Target, the flagellar assembly factor FliW from Bacillaceae: MNIKTRYHEEIEVSKEDIIYFGSGIPGFPEDKEFINLPLGMDSSFSILQSINNEELGFVIAEPFSFFKEYEFDLDESVITQLKIKDKTDIIIYSIVTLGDSLATSTVNLQAPIIINKRESLGKQAILNTDKYHTKHVLATKKQMGQEG

Starting minibinder, 75 residues: MSERERIYRAFRELREEIERRLEEEGDGDRRERLEAALALVELALAVLIYPSSRVSNRRFERVYANIRRALEALR

Here is the predicted structure of the unmutated complex.
């Protein structure tokens, strides 16, 4: 199976690389098969690309690269749906949106993408907390040991 | 060379410039701002490569100009 990119590259995808989203992604319930396409060596970003709709993809990143204190509990329903047995099964991504400036580029921390890499199952979960929102400024780091 | 390729190359060069400045920068507020600018450049590069993105060339030019302005403020 081949997927075209903007630069007319075709990428061969094996069935084992496909991540199944049983409910799709919010707003796109019919798109249930995605692949994570890395954007090159050392890039913090990748594309979660629909297999069946070449026009549908999301720029994603591991949120811990930008928000060291990001944490949440998974609902039991998500654990059951994704057949999660062990924390090492889990990969977390957040959708990233390019703005015109540092202050307007954002990360959706309220709705992480949860993937069981062992079972190749994924879901975009919506966290039930006031702590995280859909638009956190990407360029702000809580680094340097100052804030928790 | 197409306008999109010219923009891509401009962002690649901007990334290299920021990386060079980071090699000389110690810890502090200036470093944080340079790292933030680098993250934005890398995000723009990802969106430029991504085939389903519909971000216009004009918008990329605004992003570039805003990063350039921020870098000049750090000189």
């Amino acid at each position: 199976m081949n997927i075209k990119t903007r630069y007319h590259e075709e990428i061969e995808v094996s069935k084992e690389d496909i991540i199944y989203f049983g409910s799709g992604i919010p707003g796109f319930p019919e798109d249930k098969e995605f692949i994570n396409l890395p954007l090159g060596m050392d890039s913090s970003f990748s594309i979660l690309q629909s297999i069946n709709n070449e026009e549908l993809g999301f720029v994603i990143a591991e949120p811990f690269s930008f928000f060291k204190e990001y944490e949440f509990d998974l609902d039991e329903s998500v654990i059951t749906q994704l057949k999660i047995k062990d924390k090492t099964d889990i990969i977390i991504y957040s959708i990233v949106t390019l703005g015109d400036s540092l202050a307007t580029s954002t990360v959706n921390l309220q709705a992480p993408i949860i993937i069981n890499k062992r079972e190749s199952l994924g879901k975009q979960a919506i966290l039930n907390t006031d702590k995280y929102h859909t638009k956190h400024v990407l360029a702000t780091k809580k680094q340097m040991g100052q804030e928790g | 060379m197409s306008e999109r390729e010219r923009i891509y190359r401009a962002f690649r060069e901007l990334r290299e410039e920021i990386e060079r400045r980071l090699e000389e920068e110690g810890d502090g507020d200036r470093r944080e701002r340079l790292e933030a600018a680098l993250a934005l450049v890398e995000l723009a590069l990802a969106v430029l490569i991504y085939p389903s993105s519909r971000v216009s060339n004009r918008r990329f030019e605004r992003v570039y100009a805003n990063i350039r302005r921020a870098l000049e403020a750090l000189r």

The site combines a hydrophobic surface, including FliW Phe45, Val59, Val96 and Leu98, with loops carrying FliW Arg6, Tyr7 and Asp100. The binder lays helix 2 across this surface, while the following loop reaches target Gly57 and helix 3 meets target Leu98 and Asp100. All structures and effects on binding described here are computed, not measured. Each design is built from the best so far, called the reference, and compared with it.

## Design 1: Glu42His, Ala44Val, Leu48Lys

These three helix 2 substitutions are predicted to destabilize the complex. In the starting binder, Glu42 lies against target Phe45, Ala44 meets target Leu98, and Leu48 makes a backbone hydrogen bond to target Tyr7. The variant cannot be placed reliably, and no single substitution can be blamed.

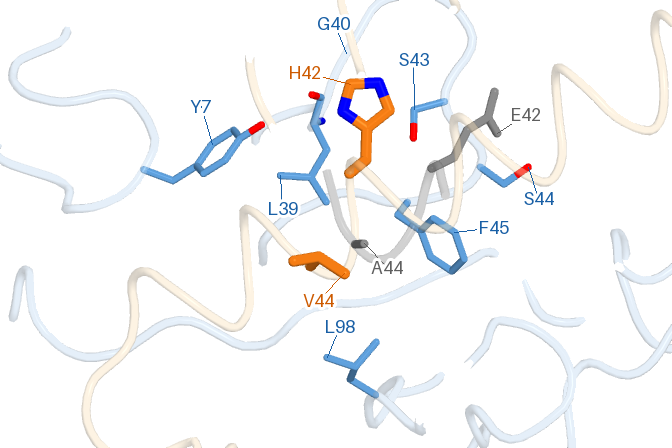
Glu42His and Ala44Val near target Phe45 and Leu98, with old side chains gray, new ones orange and target residues blue. Here and below, any dashes link polar atoms that lie close in one sampled model; a bond that most other predictions lack is treated as absent in the text.

## Design 2: Tyr8Leu

Tyr8Leu leaves predicted stability about the same and is not kept. The helix 1 tyrosine only grazes target Tyr7, and leucine finds no lasting contact. Binder Leu48 also loses its hydrogen bond to target Tyr7, apparently at little cost.

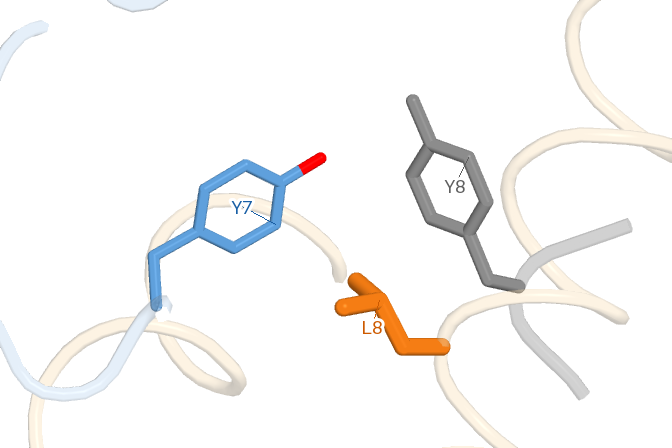
Tyr8Leu beside target Tyr7.

## Design 3: Leu48Val

With Leu48Val, the complex is predicted to be about as stable as before, so the reference stands. The backbone hydrogen bond at this helix 2 position shifts from target Tyr7 to Arg6. A contact made through the main chain may depend little on which of these aliphatic side chains is present.

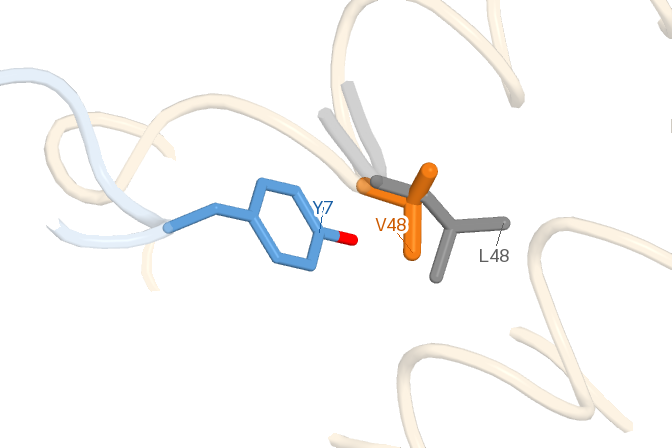
Leu48Val beside target Tyr7.

## Design 4: Val47Asn, Pro51Lys

Together, Val47Asn and Pro51Lys are predicted to stabilize the complex, and this design becomes the reference. Binder Asn47, in helix 2, rests on target Leu98 as valine did. In the loop, Lys51 keeps proline's contact with target Arg6, adds a backbone hydrogen bond to it, and reaches target Glu54 and Glu55, forming a salt bridge with the latter. Binder Ile49 also gains a main-chain hydrogen bond with target Arg6.

Lysine plausibly suits this acidic spot through its charge and freer backbone, although neither substitution is tested alone.

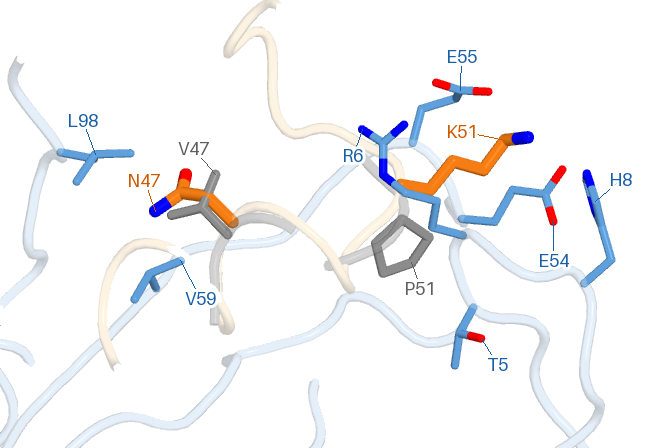
Pro51Lys and Val47Asn with target Arg6, Glu54, Glu55 and Leu98.

## Design 5: Asn47Met, Asn66Arg

Predicted stability falls with Asn47Met and Asn66Arg, and both are dropped. Met47 extends beyond target Leu98 to Val59 and Thr97, but Arg66, in helix 3, loses asparagine's hydrogen bond to the backbone of target Asp100. The bond between binder Ile49 and target Arg6 also disappears. The extra packing may not repay these losses.

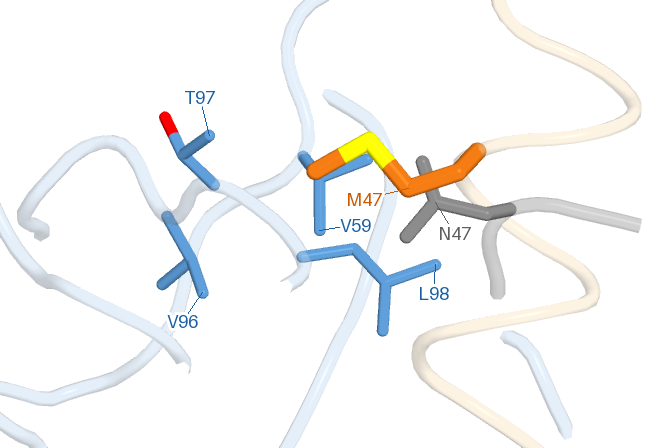
Asn47Met with target Val59, Val96, Thr97 and Leu98.

## Design 6: Tyr8Phe, Phe60Trp

This pair of aromatic substitutions is predicted to destabilize the complex greatly and is discarded. In the reference, Tyr8 is peripheral, whereas Phe60 in helix 3 sits against target Leu98. Tryptophan may be too bulky there, but with two changes and no dependable model of the variant, the cause stays uncertain.

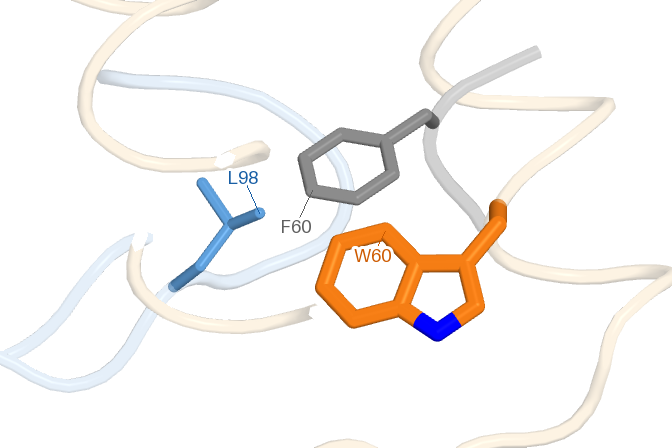
Phe60Trp beside target Leu98.

## Design 7: Ala46Asn

Ala46Asn alone brings a large predicted destabilization, leaving the reference unchanged. The alanine methyl on helix 2 faces the hydrophobic surface around target Val59. No reliable binding arrangement emerges for asparagine, which probably needs more room and hydrogen-bond partners than this spot offers.

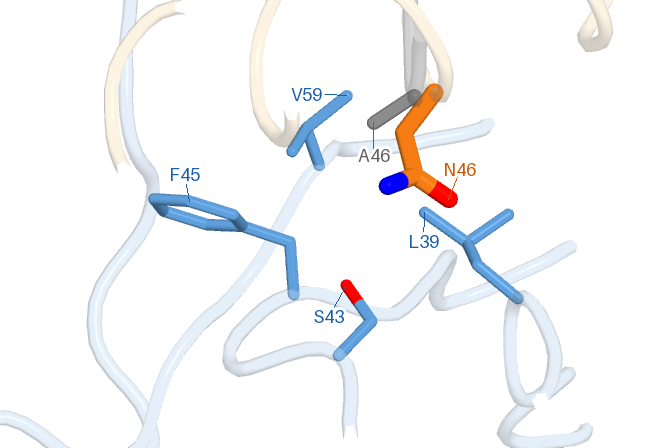
Ala46Asn, overlaid on the reference pose, with target Leu39, Ser43, Phe45 and Val59.

## Design 8: Leu43Phe, Ile49Glu, Lys51Pro

The three substitutions are predicted to destabilize the complex severely, and none is retained. The variant has no trustworthy placement, but the old contacts suggest several liabilities. Phenylalanine may crowd Leu43's seat among target Phe45, Val96 and Leu98. Glutamate puts charge where Ile49 touches target Tyr7 and Leu39, and proline removes the salt bridge to target Glu55.

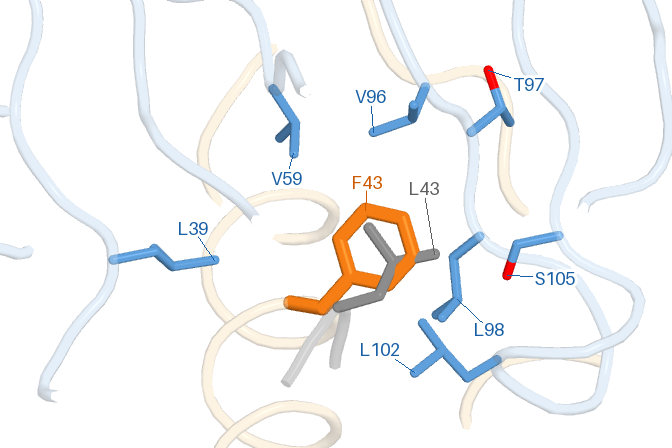
Leu43Phe among target Val59, Val96, Leu98 and Leu102.

## Design 9: Ala44Asp

A much less stable complex is predicted for Ala44Asp, so alanine stays. It only brushes target Leu98, yet the variant cannot be positioned with confidence. A carboxylate beside that leucine may be costly to desolvate, and aspartate, a poor helix former, may also weaken helix 2.

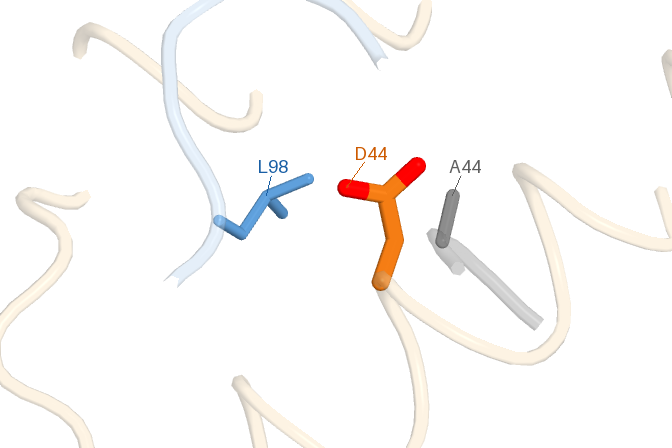
Ala44Asp beside target Leu98.

## Design 10: Tyr50Asn

Tyr50Asn is predicted to stabilize the complex greatly and enters the reference. Both side chains at this loop position contact target Ile47, Gly57 and Val59. Asparagine, however, trades a backbone hydrogen bond to target Arg6 for a bond to the backbone of target Gly57. Neighboring binder Ile49 gains contact with target Ile47 while leaving target Leu39. A compact amide able to bond with the strand's main chain seems to fit better than a large ring.

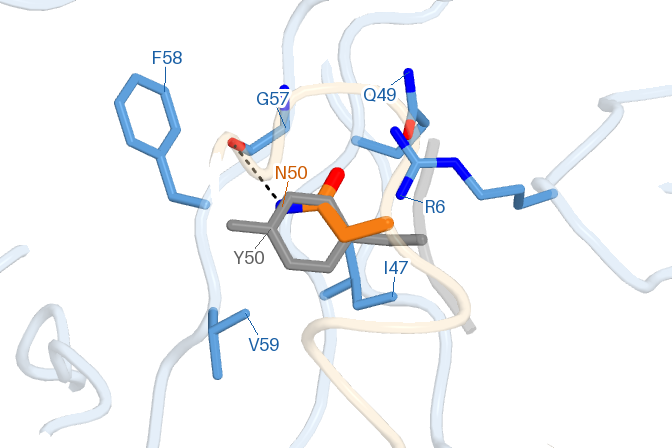
Tyr50Asn with target Arg6, Ile47, Gly57 and Val59.

## Design 11: Glu5Ile, Ala46Glu, Ile49Leu

This combination is predicted to destabilize the complex strongly and is set aside. Ile5, in helix 1, gains packing against target Tyr7. Glu46 spreads over target Leu39, Phe45, Ser46 and Val59, bonding to the Leu39 backbone. Leu49 shifts from target Thr5 and Ile47 to Tyr7 and His8, losing the main-chain bond with target Arg6.

Charge against a hydrophobic surface is a likely cost at binder position 46, consistent with Ala46Asn, though its share is not isolated.

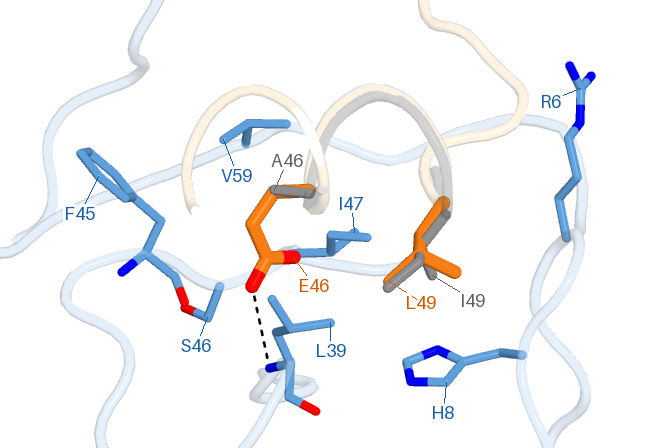
Ala46Glu and Ile49Leu with target Arg6, Leu39, Phe45, Ile47 and Val59.

## Design 12: Glu35Arg, Ser52Gly

Predicted stability rises with Glu35Arg and Ser52Gly, and both carry forward. In helix 2, Glu35 hardly reaches target Lys141, and arginine has no steady partner. In the loop, Gly52 gives up serine's contact with target Leu56 and its bond to target Gly57, while binder Lys51 regains contact with target Glu54. These contacts do not readily explain the gain.

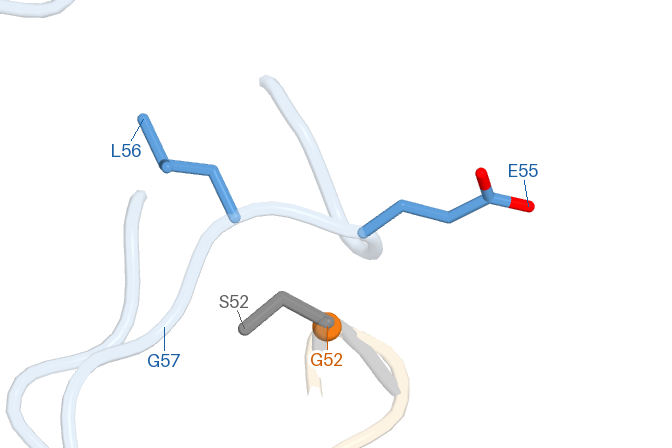
Ser52Gly near target Glu55, Leu56 and Gly57.

## Design 13: Ala39Ile, Val63Ala

Ala39Ile with Val63Ala is predicted to be roughly neutral, and the reference holds. In helix 2, isoleucine engages target Phe45, Phe66 and Leu102, where alanine made only glancing contact. In helix 3, Ala63 keeps target Asp100 but loses Leu98, and binder Asn47 loses that leucine too. A packing gain and a packing loss may cancel.

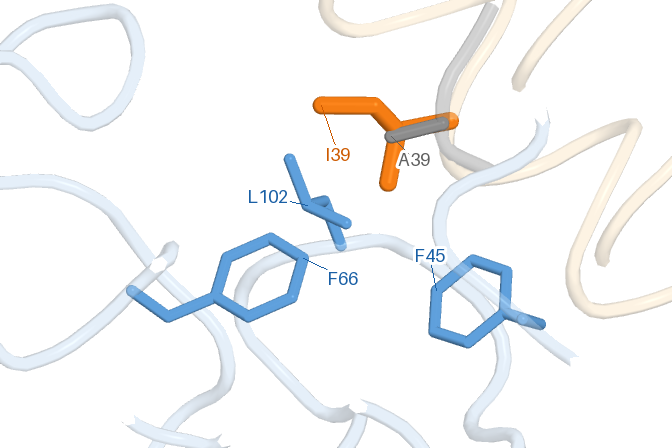
Ala39Ile with target Phe45, Phe66 and Leu102.

## Design 14: Glu32Ala

Glu32Ala makes no appreciable difference to predicted stability and is not adopted. It removes a salt bridge between helix 2 and target Lys142, leaving no persistent contact. That ion pair may contribute little because water competes for both charges.

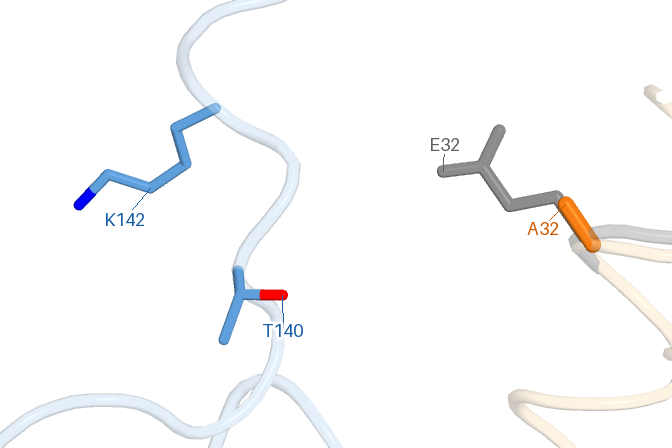
Glu32Ala near target Thr140 and Lys142.

## Design 15: Ile18Val, Ala36Gly, Ala39Ile

These substitutions are predicted to stabilize the complex, giving a new reference. Position 18 in helix 1 stays off the interface, and position 36 in helix 2 still only skims target Leu102 and Gln143. Ile39 nestles among target Phe45, Phe66, Leu102 and Leu138, this time with binder Val63 intact. Filling that hydrophobic patch is a plausible source of the gain, though the other substitutions may contribute.

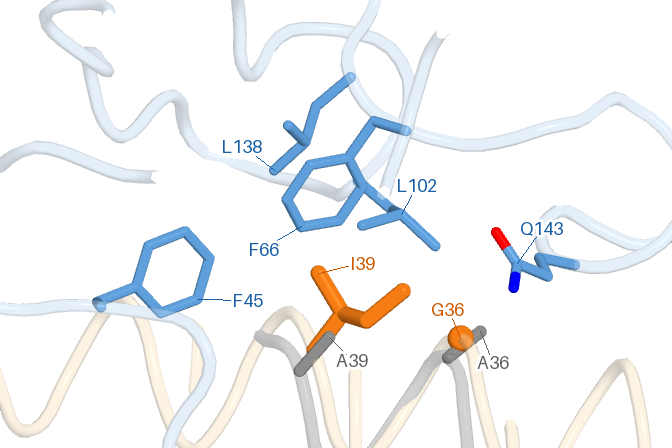
Ala39Ile and Ala36Gly with target Phe45, Phe66, Leu102, Leu138 and Gln143.

## Design 16: Leu43His

Leu43His is predicted to destabilize the complex sharply and is rejected. Leucine on helix 2 contacts target Phe45, Val96 and Leu98, whereas the histidine variant yields no convincing pose. A flat, polar imidazole probably matches this nonpolar cluster poorly.

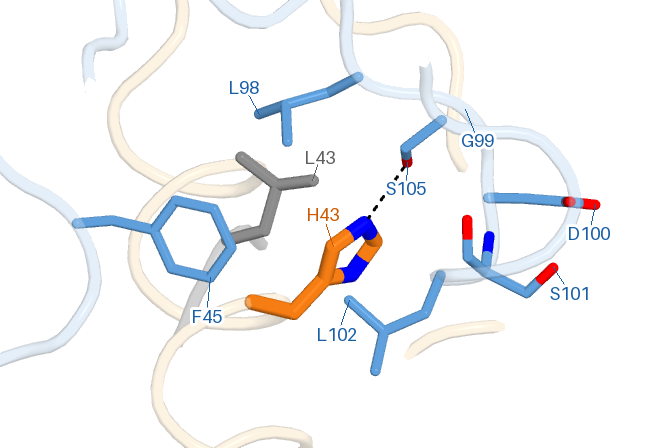
Leu43His near target Phe45, Leu98 and Leu102.

## The resulting binder

Design 15 is the best overall, with a complex predicted to be far more stable than the starting one. It carries Ile18Val, Glu35Arg, Ala36Gly, Ala39Ile, Val47Asn, Tyr50Asn, Pro51Lys and Ser52Gly, and its interface is modelled with confidence.

Final sequence: MSERERIYRAFRELREEVERRLEEEGDGDRRERLRGALILVELALANLINKGSRVSNRRFERVYANIRRALEALR

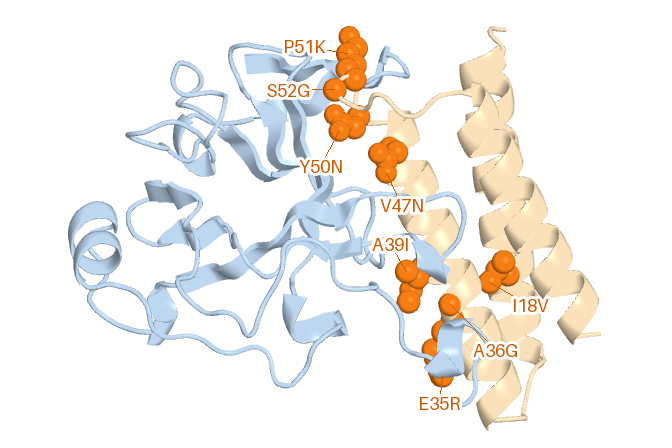
The final complex, with FliW pale blue, the binder pale orange and side chains that differ from the start as orange spheres.

## What FliW wants from a binder

The predictions favor an aliphatic face on helix 2: Ile39 and Leu43 against the patch around target Phe45, with small alanines at positions 44 and 46. In the binder's helix 3, they support keeping Phe60 and Val63 on target Leu98, with Arg59, Arg62 and Asn66 as polar partners for target Asp100, although none is tested alone.

Around the binder's loop, they favor hydrophobic Ile49 with its main chain paired to target Arg6, a compact Asn50 bonding to the backbone of target Gly57, and a positive Lys51 near target Glu54 and Glu55. Asn50 has the clearest individual support.

They argue against histidine at binder position 43, aspartate at 44 and larger polar side chains at 46. More tentatively, they discourage bulkier rings at 43 and 60, and giving up backbone hydrogen bonds in exchange for extra packing.